Editing a nanobody against a DUF302 domain-containing protein

An arginine, with its long flexible arm and charged tip, stands among glutamates on a helix of the target, a DUF302 domain-containing protein from a Bacteroidia bacterium. Around it lies a mostly helical surface that mixes acidic and nonpolar side chains, and the binder facing it is a nanobody. Every structure and effect described here is computed, and none has been checked by experiment.

Target sequence: MFIENNSRFDFDTTVEKIRELVANGGWSLLHVHDIKGIIGNKGYDVLPVTVMEVCKAPLSAKILGSDDDRAISVMMPCRISVYQKGNGDVVIGRMDAASMATGMEGAGAEVMLEAFRQMEEILAPVLV

Starting nanobody: EVQLVESGGGLVQAGGSLRLSCVASGITVDDAFLAWYRQPPGNERDWVATIVKDLIFYADSVKGRFTVSRDNAKNTLYLQMNSLEPEDTATYYCWDVRKGIWGQGTLVTVSS

Predicted starting complex, target first:
């Protein structure tokens, strides 16, 4: 369902480096959600967790250009989760695109897998 | 535990060919999400190719020259490298995306 790897860096540094790598890879960072802060404002306390929404418009356009593939929009934009565990480990999480593509066929699934391949390339320098 | 072991590197003249192997244990290459990366001397690792499901993606610099295949019976991923150029000189690594596991690498040297 998900791919998770430990980061080489602390929580704040991990988020900052991913922002830089996303931009350097030609992807747009659409939103950064400080989930700890968001739910903290509602009275709930959790360890740090931030979710970044990222997109590469040419890939999105290829997927969304055919009615056969537009259901893939349920998984768009791509999301990268950074969270800290109780033991101090910082984890980078994202969807396992290969598992999510099970039962999908055609050009849209191929483009989705290319998008996640690029995300893995972007993330590789941050991973242990 | 997942382990990846690369082999098949060596010295080859420009225009030559080599086939690299990545023998996997702890995963099945048929259902794996695997990539080949390379690290030229003094540089960062560069993406070479990815196999996921039955799809294979290649970096533009190797497209048409390199071919990824797998042998499920031997649980092995291959990288067939043809028309090698000095710029292909690097240590080549197999990477399991899901587990975050790198192999030890195998050195390819392409001489002019």
């Amino acid at each position: 369902m998900f791919i998770e790897n430990n980061s080489r860096f602390d929580f704040d540094t991990t988020v900052e480096k991913i922002r830089e790598l996303v931009a350097n890879g030609g992807w747009s960072l659409l939103h950064v959600h400080d989930i700890k802060g968001i739910i903290g404002n509602k009275g709930y306390d959790v360890l740090p967790v931030t979710v970044m929404e990222v997109c590469k418009a040419p890939l999105s356009a290829k997927i969304l250009g055919s009615d056969d593939d537009r259901a893939i929009s349920v998984m768009m934009p791509c999301r990268i989760s950074v969270y800290q565990k109780g033991n101090g480990d910082v984890v980078i999480g994202r969807m396992d695109a290969a598992s999510m593509a099970t039962g999908m066929e055609g050009a849209g699934a191929e483009v989705m897998l290319e998008a996640f391949r690029q995300m893995e390339e972007i993330l590789a320098p941050v991973l242990v | 535990e997942v382990q990846l072991v690369e082999s098949g590197g060596g010295l080859v003249q420009a225009g030559g060919s080599l086939r690299l192997s990545c023998v996997a244990s702890g995963i099945t290459v048929d259902d794996a999400f695997l990539a080949w990366y390379r690290q030229p001397p003094g540089n960062e690792r560069d993406w070479v190719a990815t196999i996921v499901k039955d799809l294979i993606f290649y970096a533009d610099s190797v497209k048409g020259r390199f071919t990824v295949s797998r042998d499920n019976a031997k649980n092995t991923l291959y990288l067939q490298m043809n028309s090698l150029e000095p710029e292909d000189t690097a240590t080549y690594y197999c990477w399991d995306v899901r587990k975050g596991i790198w192999g030890q690498g195998t050195l390819v040297t392409v001489s002019s």

Residues are numbered sequentially along each chain, without an antibody numbering scheme. The arginine is the target's Arg117, and at the start it touches the binder's Trp47 in the framework and Thr50 and Phe57 in CDR2. CDR2 also covers the target's Ala98 and Leu113, while CDR3 reaches Ile3, Asp96, Glu120 and Leu127. Each variant is made from and compared with the parent, meaning the best design so far.

1. Gly100Phe, in CDR3, is disfavored by the calculation. The glycine only grazes the target's Asn5 and Val128, and with phenylalanine the complex cannot be placed reliably. A large ring may not fit here, or the loop may need the backbone freedom of glycine. The parent is kept.

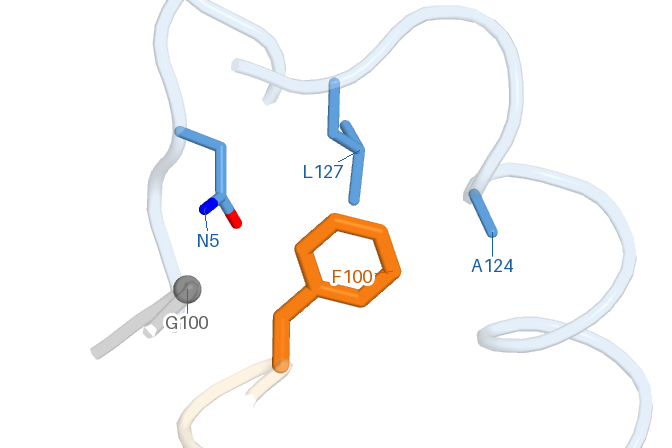
Gly100Phe near the target's Asn5, Ala124 and Leu127, with the old side chain gray, the new one orange and target residues blue. In every panel, a dashed line is a polar contact in that particular model; only those that persist from model to model count as bonds in the text.

2. Val97Pro, also in CDR3, leaves predicted affinity about the same. Valine rests against the target's Glu120, whereas the proline variant makes a backbone hydrogen bond to the target's Asn5. One interaction seems to substitute for the other, and valine stays.

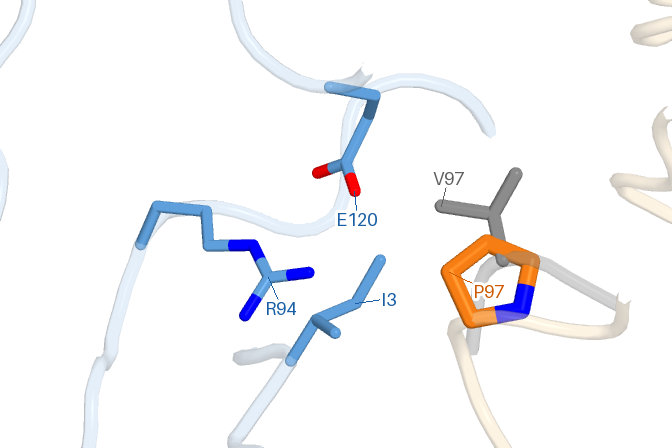
Val97Pro with the target's Ile3, Arg94 and Glu120.

3. With Trp95Met in CDR3, predicted affinity falls. The parent's tryptophan lies against the target's Leu127, but the methionine variant yields no dependable binding geometry. Methionine keeps the nonpolar character while giving up a broad, rigid ring, which may be what this position needs. The edit is dropped.

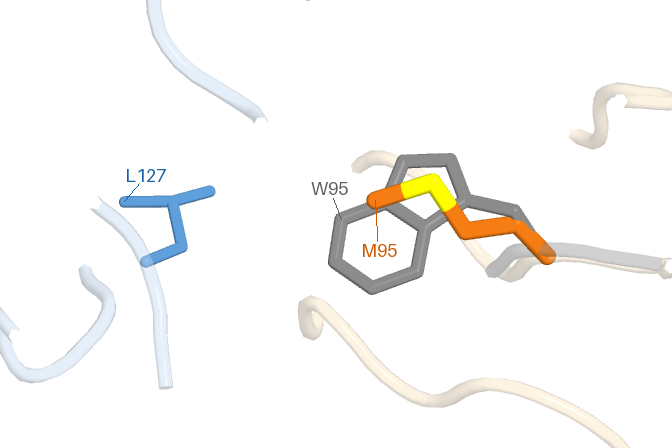
Trp95Met laid onto the parent's pose, beside the target's Leu127.

4. The calculation disfavors Trp95Ile. Again the tryptophan that meets the target's Leu127 is removed, and again the modelled arrangement is uncertain. Since neither a flexible nor a branched aliphatic side chain replaces it, the size or shape of the indole probably matters beyond simple hydrophobicity. Trp95 remains.

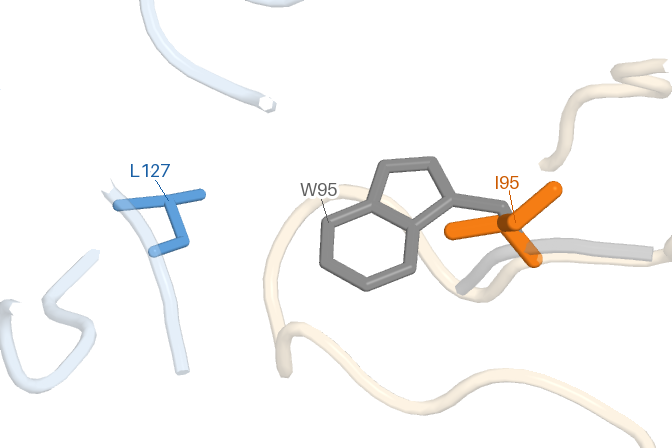
Trp95Ile overlaid on the parent's pose, with the target's Leu127.

5. Thr50Phe, in CDR2, lowers predicted affinity. The small threonine touches the target's Arg117, and with phenylalanine no trustworthy complex emerges. An aromatic ring can stack well against arginine, but only if there is room, and here it may crowd the interface. Threonine is retained.

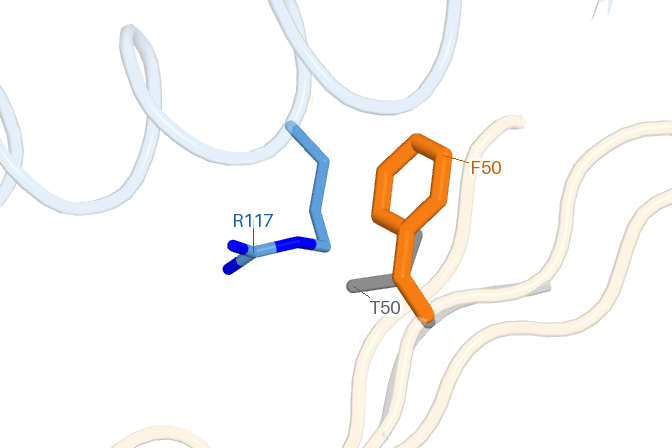
Thr50Phe superimposed on the parent's pose, next to the target's Arg117.

6. Thr50Tyr is disfavored by the calculation. Tyrosine offers a hydroxyl, as threonine does, but carries it at the far end of a ring, and the prediction does not settle on a placement against the target's Arg117. Bulk is the likelier problem with both aromatics, and the parent stands.

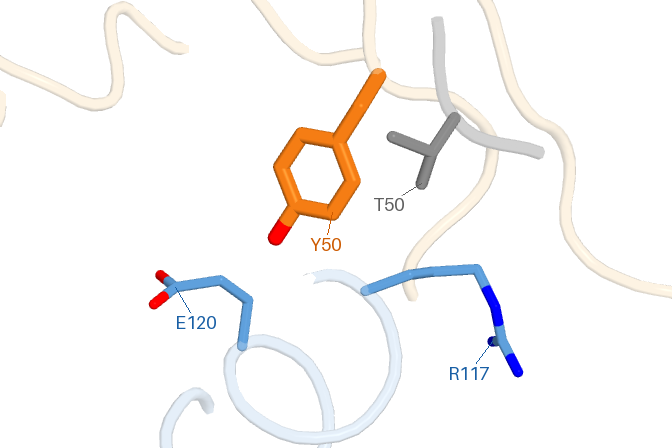
Thr50Tyr with the target's Arg117 and Glu120.

7. With Phe57Pro in CDR2, predicted affinity rises. Phenylalanine spans the target's Leu113, Glu114 and Arg117, while proline touches only Leu113, and the nanobody shifts on the target. The binder's Phe33 now reaches Ala98 and Leu113, and its framework Tyr37 forms a hydrogen bond to Arg117. In exchange, the binder's Trp47, Thr50 and Lys53 lose their respective contacts with Glu121, Arg117 and Ala98. Removing the large ring plausibly lets the whole face seat better, so a residue can touch less and still help. This variant becomes the parent.

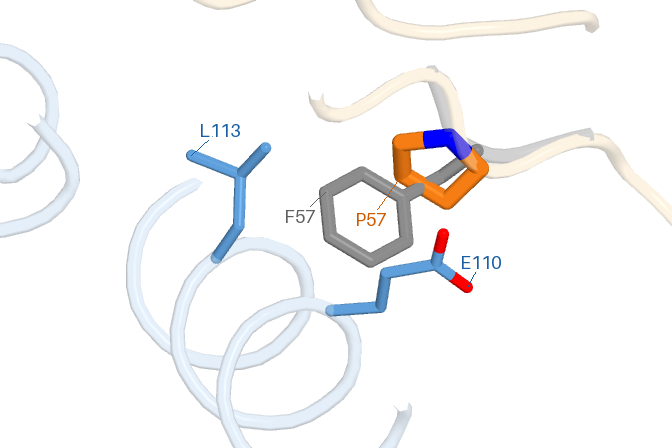
Phe57Pro with the target's Glu110 and Leu113, the old binder laid onto the new pose.

8. Arg98Leu, in CDR3, brings a fall in predicted affinity. The binder's arginine contacts the target's Ile3 and forms a salt bridge with Asp96. Leucine keeps Ile3 and adds Glu120, but has no polar group to offer the aspartate. Elsewhere, the binder's Val52 gains Ala101 and Val97 gains Arg117, while Phe33 loses the target's Ala98. These gains apparently do not repay the loss of a partner for Asp96, and the edit is set aside.

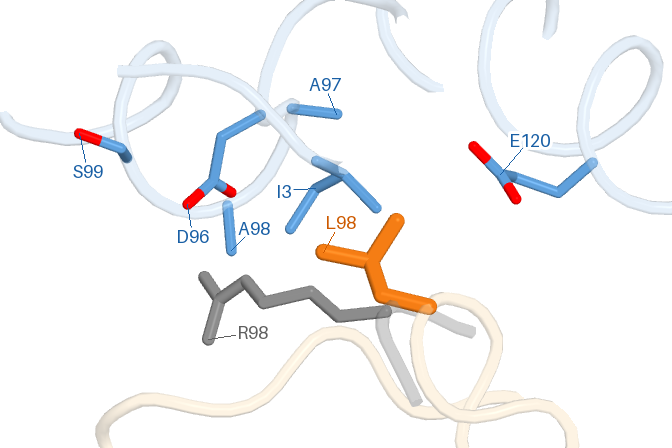
Arg98Leu among the target's Ile3, Asp96, Ala98 and Glu120.

9. Lys53Arg/Leu55Tyr/Val97Tyr, spanning CDR2 and CDR3, makes little difference to predicted affinity. Where Lys53 just brushes the target's Thr102, arginine hydrogen bonds to the backbone of Ala101. Leu55 covers the target's Ala101, Ala109 and Leu113, whereas tyrosine meets Glu110, Leu113 and Glu114, with a hydrogen bond to the last. Position 97 stays against Glu120. The nanobody moves, bringing Phe33 to the target's Ile3 and both Thr50 and Pro57 to Arg117. It also gives up the bond from Tyr37 to Arg117 and the contacts of Phe33 with Ala98 and Leu113. Gains and losses seem to cancel, the separate effects are unknown, and none of these edits is kept.

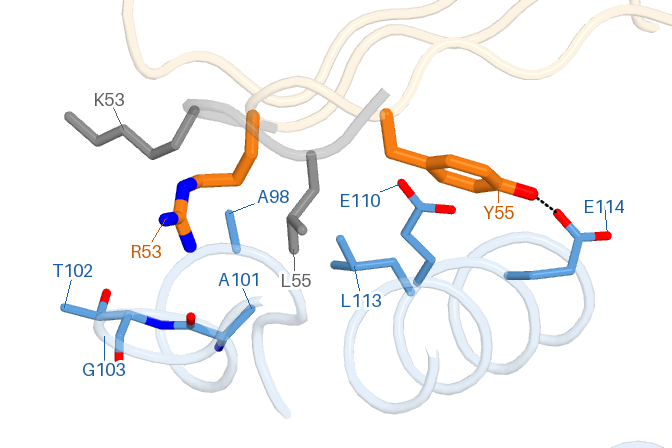
Leu55Tyr and Lys53Arg with the target's Ala101, Thr102, Glu110, Leu113 and Glu114.

10. Arg98Tyr is favored by the calculation. The salt bridge to the target's Asp96 goes, but tyrosine hydrogen bonds to that aspartate and to the backbone of the target's Ala97 and Ala98. It keeps the contact with Ile3 and adds Ala98 and Glu120. In CDR2, Val52 gains the target's Thr102 and Pro57 gains Glu110. Set beside the leucine variant, this suggests that the position needs a polar partner for Asp96 but not necessarily a charge. Tyrosine supplies one along with a broad ring, and joins the parent.

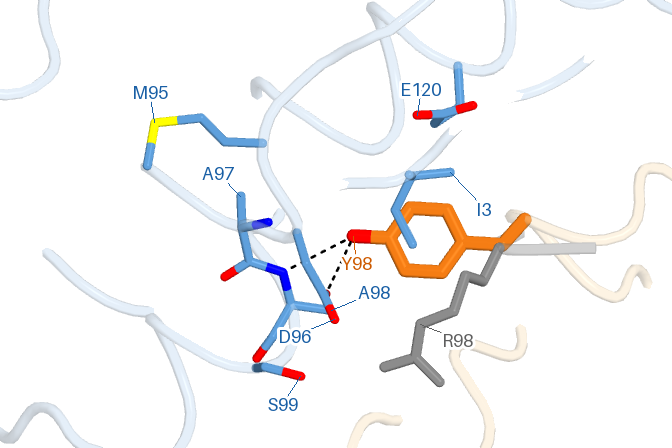
Arg98Tyr with the target's Ile3, Asp96, Ala97, Ala98 and Glu120.

11. Predicted affinity falls sharply with Leu55Pro, in CDR2. Leucine lies across the target's Ala101 and Leu113, and the proline variant has no credible docked structure. Proline shortens the nonpolar reach and restricts the backbone, and either could upset this loop. Its benefit at position 57 does not transfer, so leucine stays.

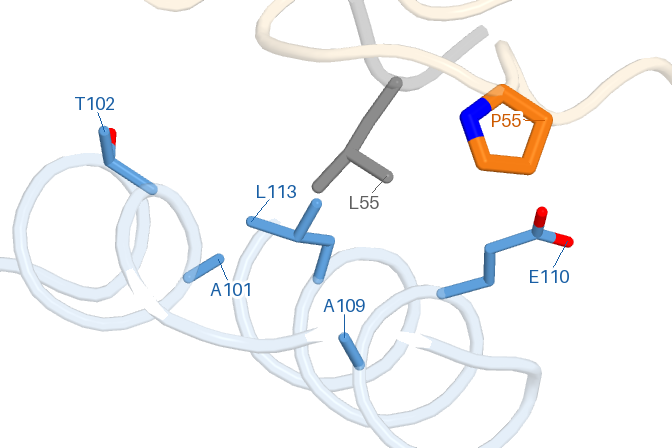
Leu55Pro facing the target's Ala101, Thr102, Ala109, Glu110 and Leu113.

12. Phe33Ile/Thr50Leu/Ile56Leu, in CDR1 and CDR2, is strongly disfavored by the calculation. In the parent, Phe33 touches the target's Ala98, Leu113 and Arg117, Thr50 touches Leu113, and Ile56 only skims Glu110. The variant cannot be positioned with any certainty. Enlarging position 50 is a suspect, given the aromatic variants there, but the loss cannot be assigned to any one edit. All are discarded.

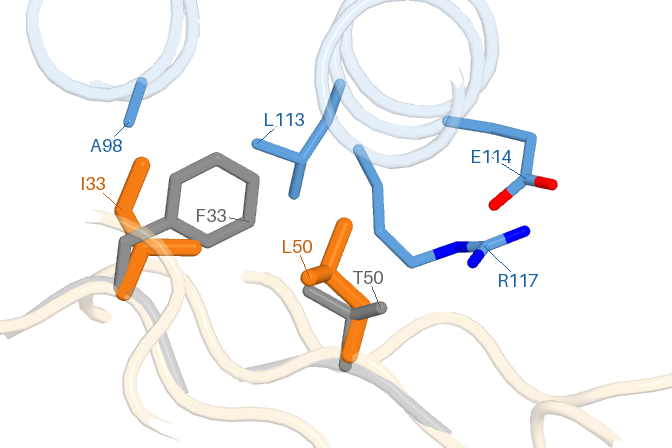
Phe33Ile and Thr50Leu laid onto the parent's pose, with the target's Ala98, Leu113, Glu114 and Arg117.

13. Thr50Ile on its own reduces predicted affinity. Threonine contacts the target's Leu113, while isoleucine contacts Arg117 instead. Isoleucine keeps threonine's branched shape, but is larger and lacks the hydroxyl. Every replacement tried here is bulkier than threonine, which suggests that space is limited. Thr50 is kept.

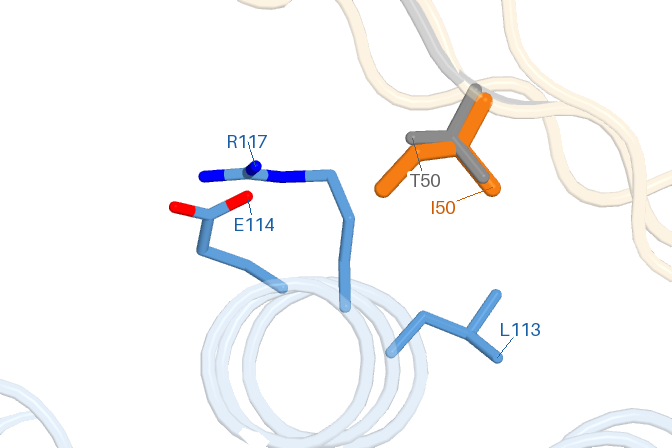
Thr50Ile beside the target's Leu113, Glu114 and Arg117.

14. Phe33Pro/Val52Phe/Val97Ile, with an edit in each CDR, raises predicted affinity by a large margin. Pro33 keeps the target's Ala98, releases Leu113 and Arg117, and reaches Phe116. Phe52 meets the same Ala98, Thr102 and Leu113 as valine, with a larger side chain. Ile97 extends from Glu120 to Phe116 and Arg117. The binder's Tyr98 also gains Phe116, though it loses its contacts with Glu120 and the target's Ala98, including the backbone bond to that alanine. Phe116 thus becomes a shared nonpolar contact, and shrinking position 33 may make room for the ring at 52. No variant isolates these edits, so the credit belongs to the set, which is carried forward.

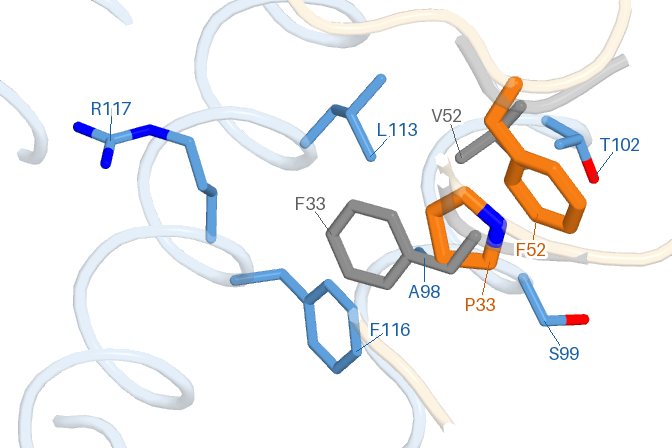
Val52Phe and Phe33Pro with the target's Ala98, Thr102, Leu113, Phe116 and Arg117.

15. The calculation disfavors Leu55Phe. Leucine now fits among the target's Ala101, Thr102, Ala109, Glu110 and Leu113, and phenylalanine loses Ala101 and Leu113. A flat ring seems to match this patch less well than a branched chain. The earlier tyrosine also gave up Ala101, but came with a hydrogen bond and other edits that may have compensated. Leu55 remains.

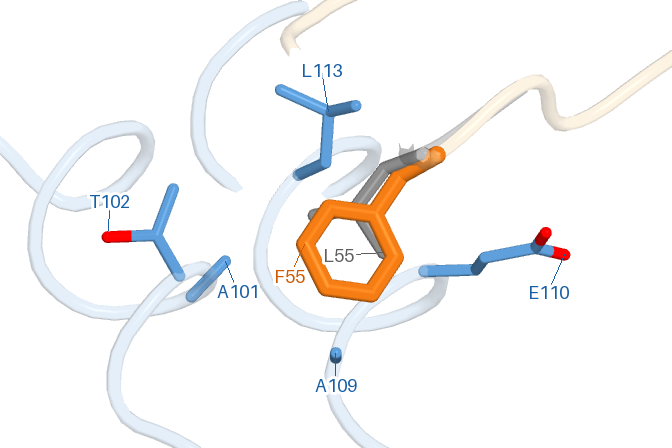
Leu55Phe against the target's Ala101, Thr102, Ala109, Glu110 and Leu113.

16. With Ile56Gly in CDR2, predicted affinity is essentially unchanged. Isoleucine makes only marginal contact with the target's Glu110, and glycine forms a backbone hydrogen bond to it. Meanwhile the binder's Pro33 loses the target's Phe116. The side chain at 56 appears to contribute little, and the parent is retained.

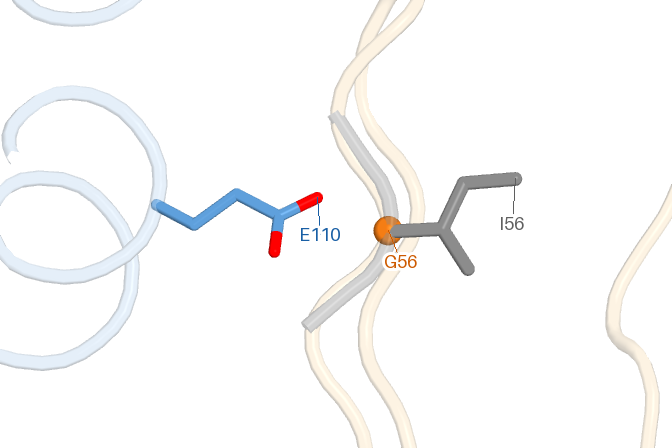
Ile56Gly next to the target's Glu110.

The best design overall is variant 14, which carries Phe33Pro/Val52Phe/Phe57Pro/Val97Ile/Arg98Tyr. Its predicted affinity is far above that of the starting nanobody, and its interface is modelled with confidence.

Final nanobody: EVQLVESGGGLVQAGGSLRLSCVASGITVDDAPLAWYRQPPGNERDWVATIFKDLIPYADSVKGRFTVSRDNAKNTLYLQMNSLEPEDTATYYCWDIYKGIWGQGTLVTVSS

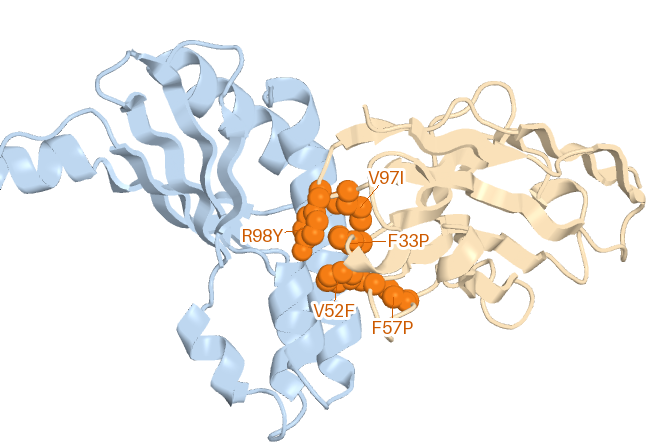
The whole final complex, with the target pale blue, the binder pale orange and side chains that differ from the start as orange spheres.

For this target, the predictions favor close nonpolar cover of Ala98, Leu113 and Phe116, bordered by hydrogen bonds. On the binder, that means a small Thr50, a branched Leu55 and a compact Pro57 around Leu113. Pro33, Phe52 and Ile97 are favored as a group, together covering all of that nonpolar patch. Position 98 does best with tyrosine, whose ring meets the target's Ile3 and Phe116 while its hydroxyl can pair with Asp96. Along the charged helix, the binder's Tyr37 hydrogen bonds to Arg117 and Glu121, Trp47 lies against Glu114 and Arg117, and Trp95 meets Glu120 and Glu121.

The predictions argue against enlarging binder position 50, trading Trp95 for a smaller aliphatic residue, placing proline or phenylalanine at 55, putting phenylalanine in place of Gly100, or leaving the target's Asp96 without a polar partner. They favor side chains that fit together across the whole face, since an added hydrogen bond or a bigger ring does not by itself ensure a computed gain.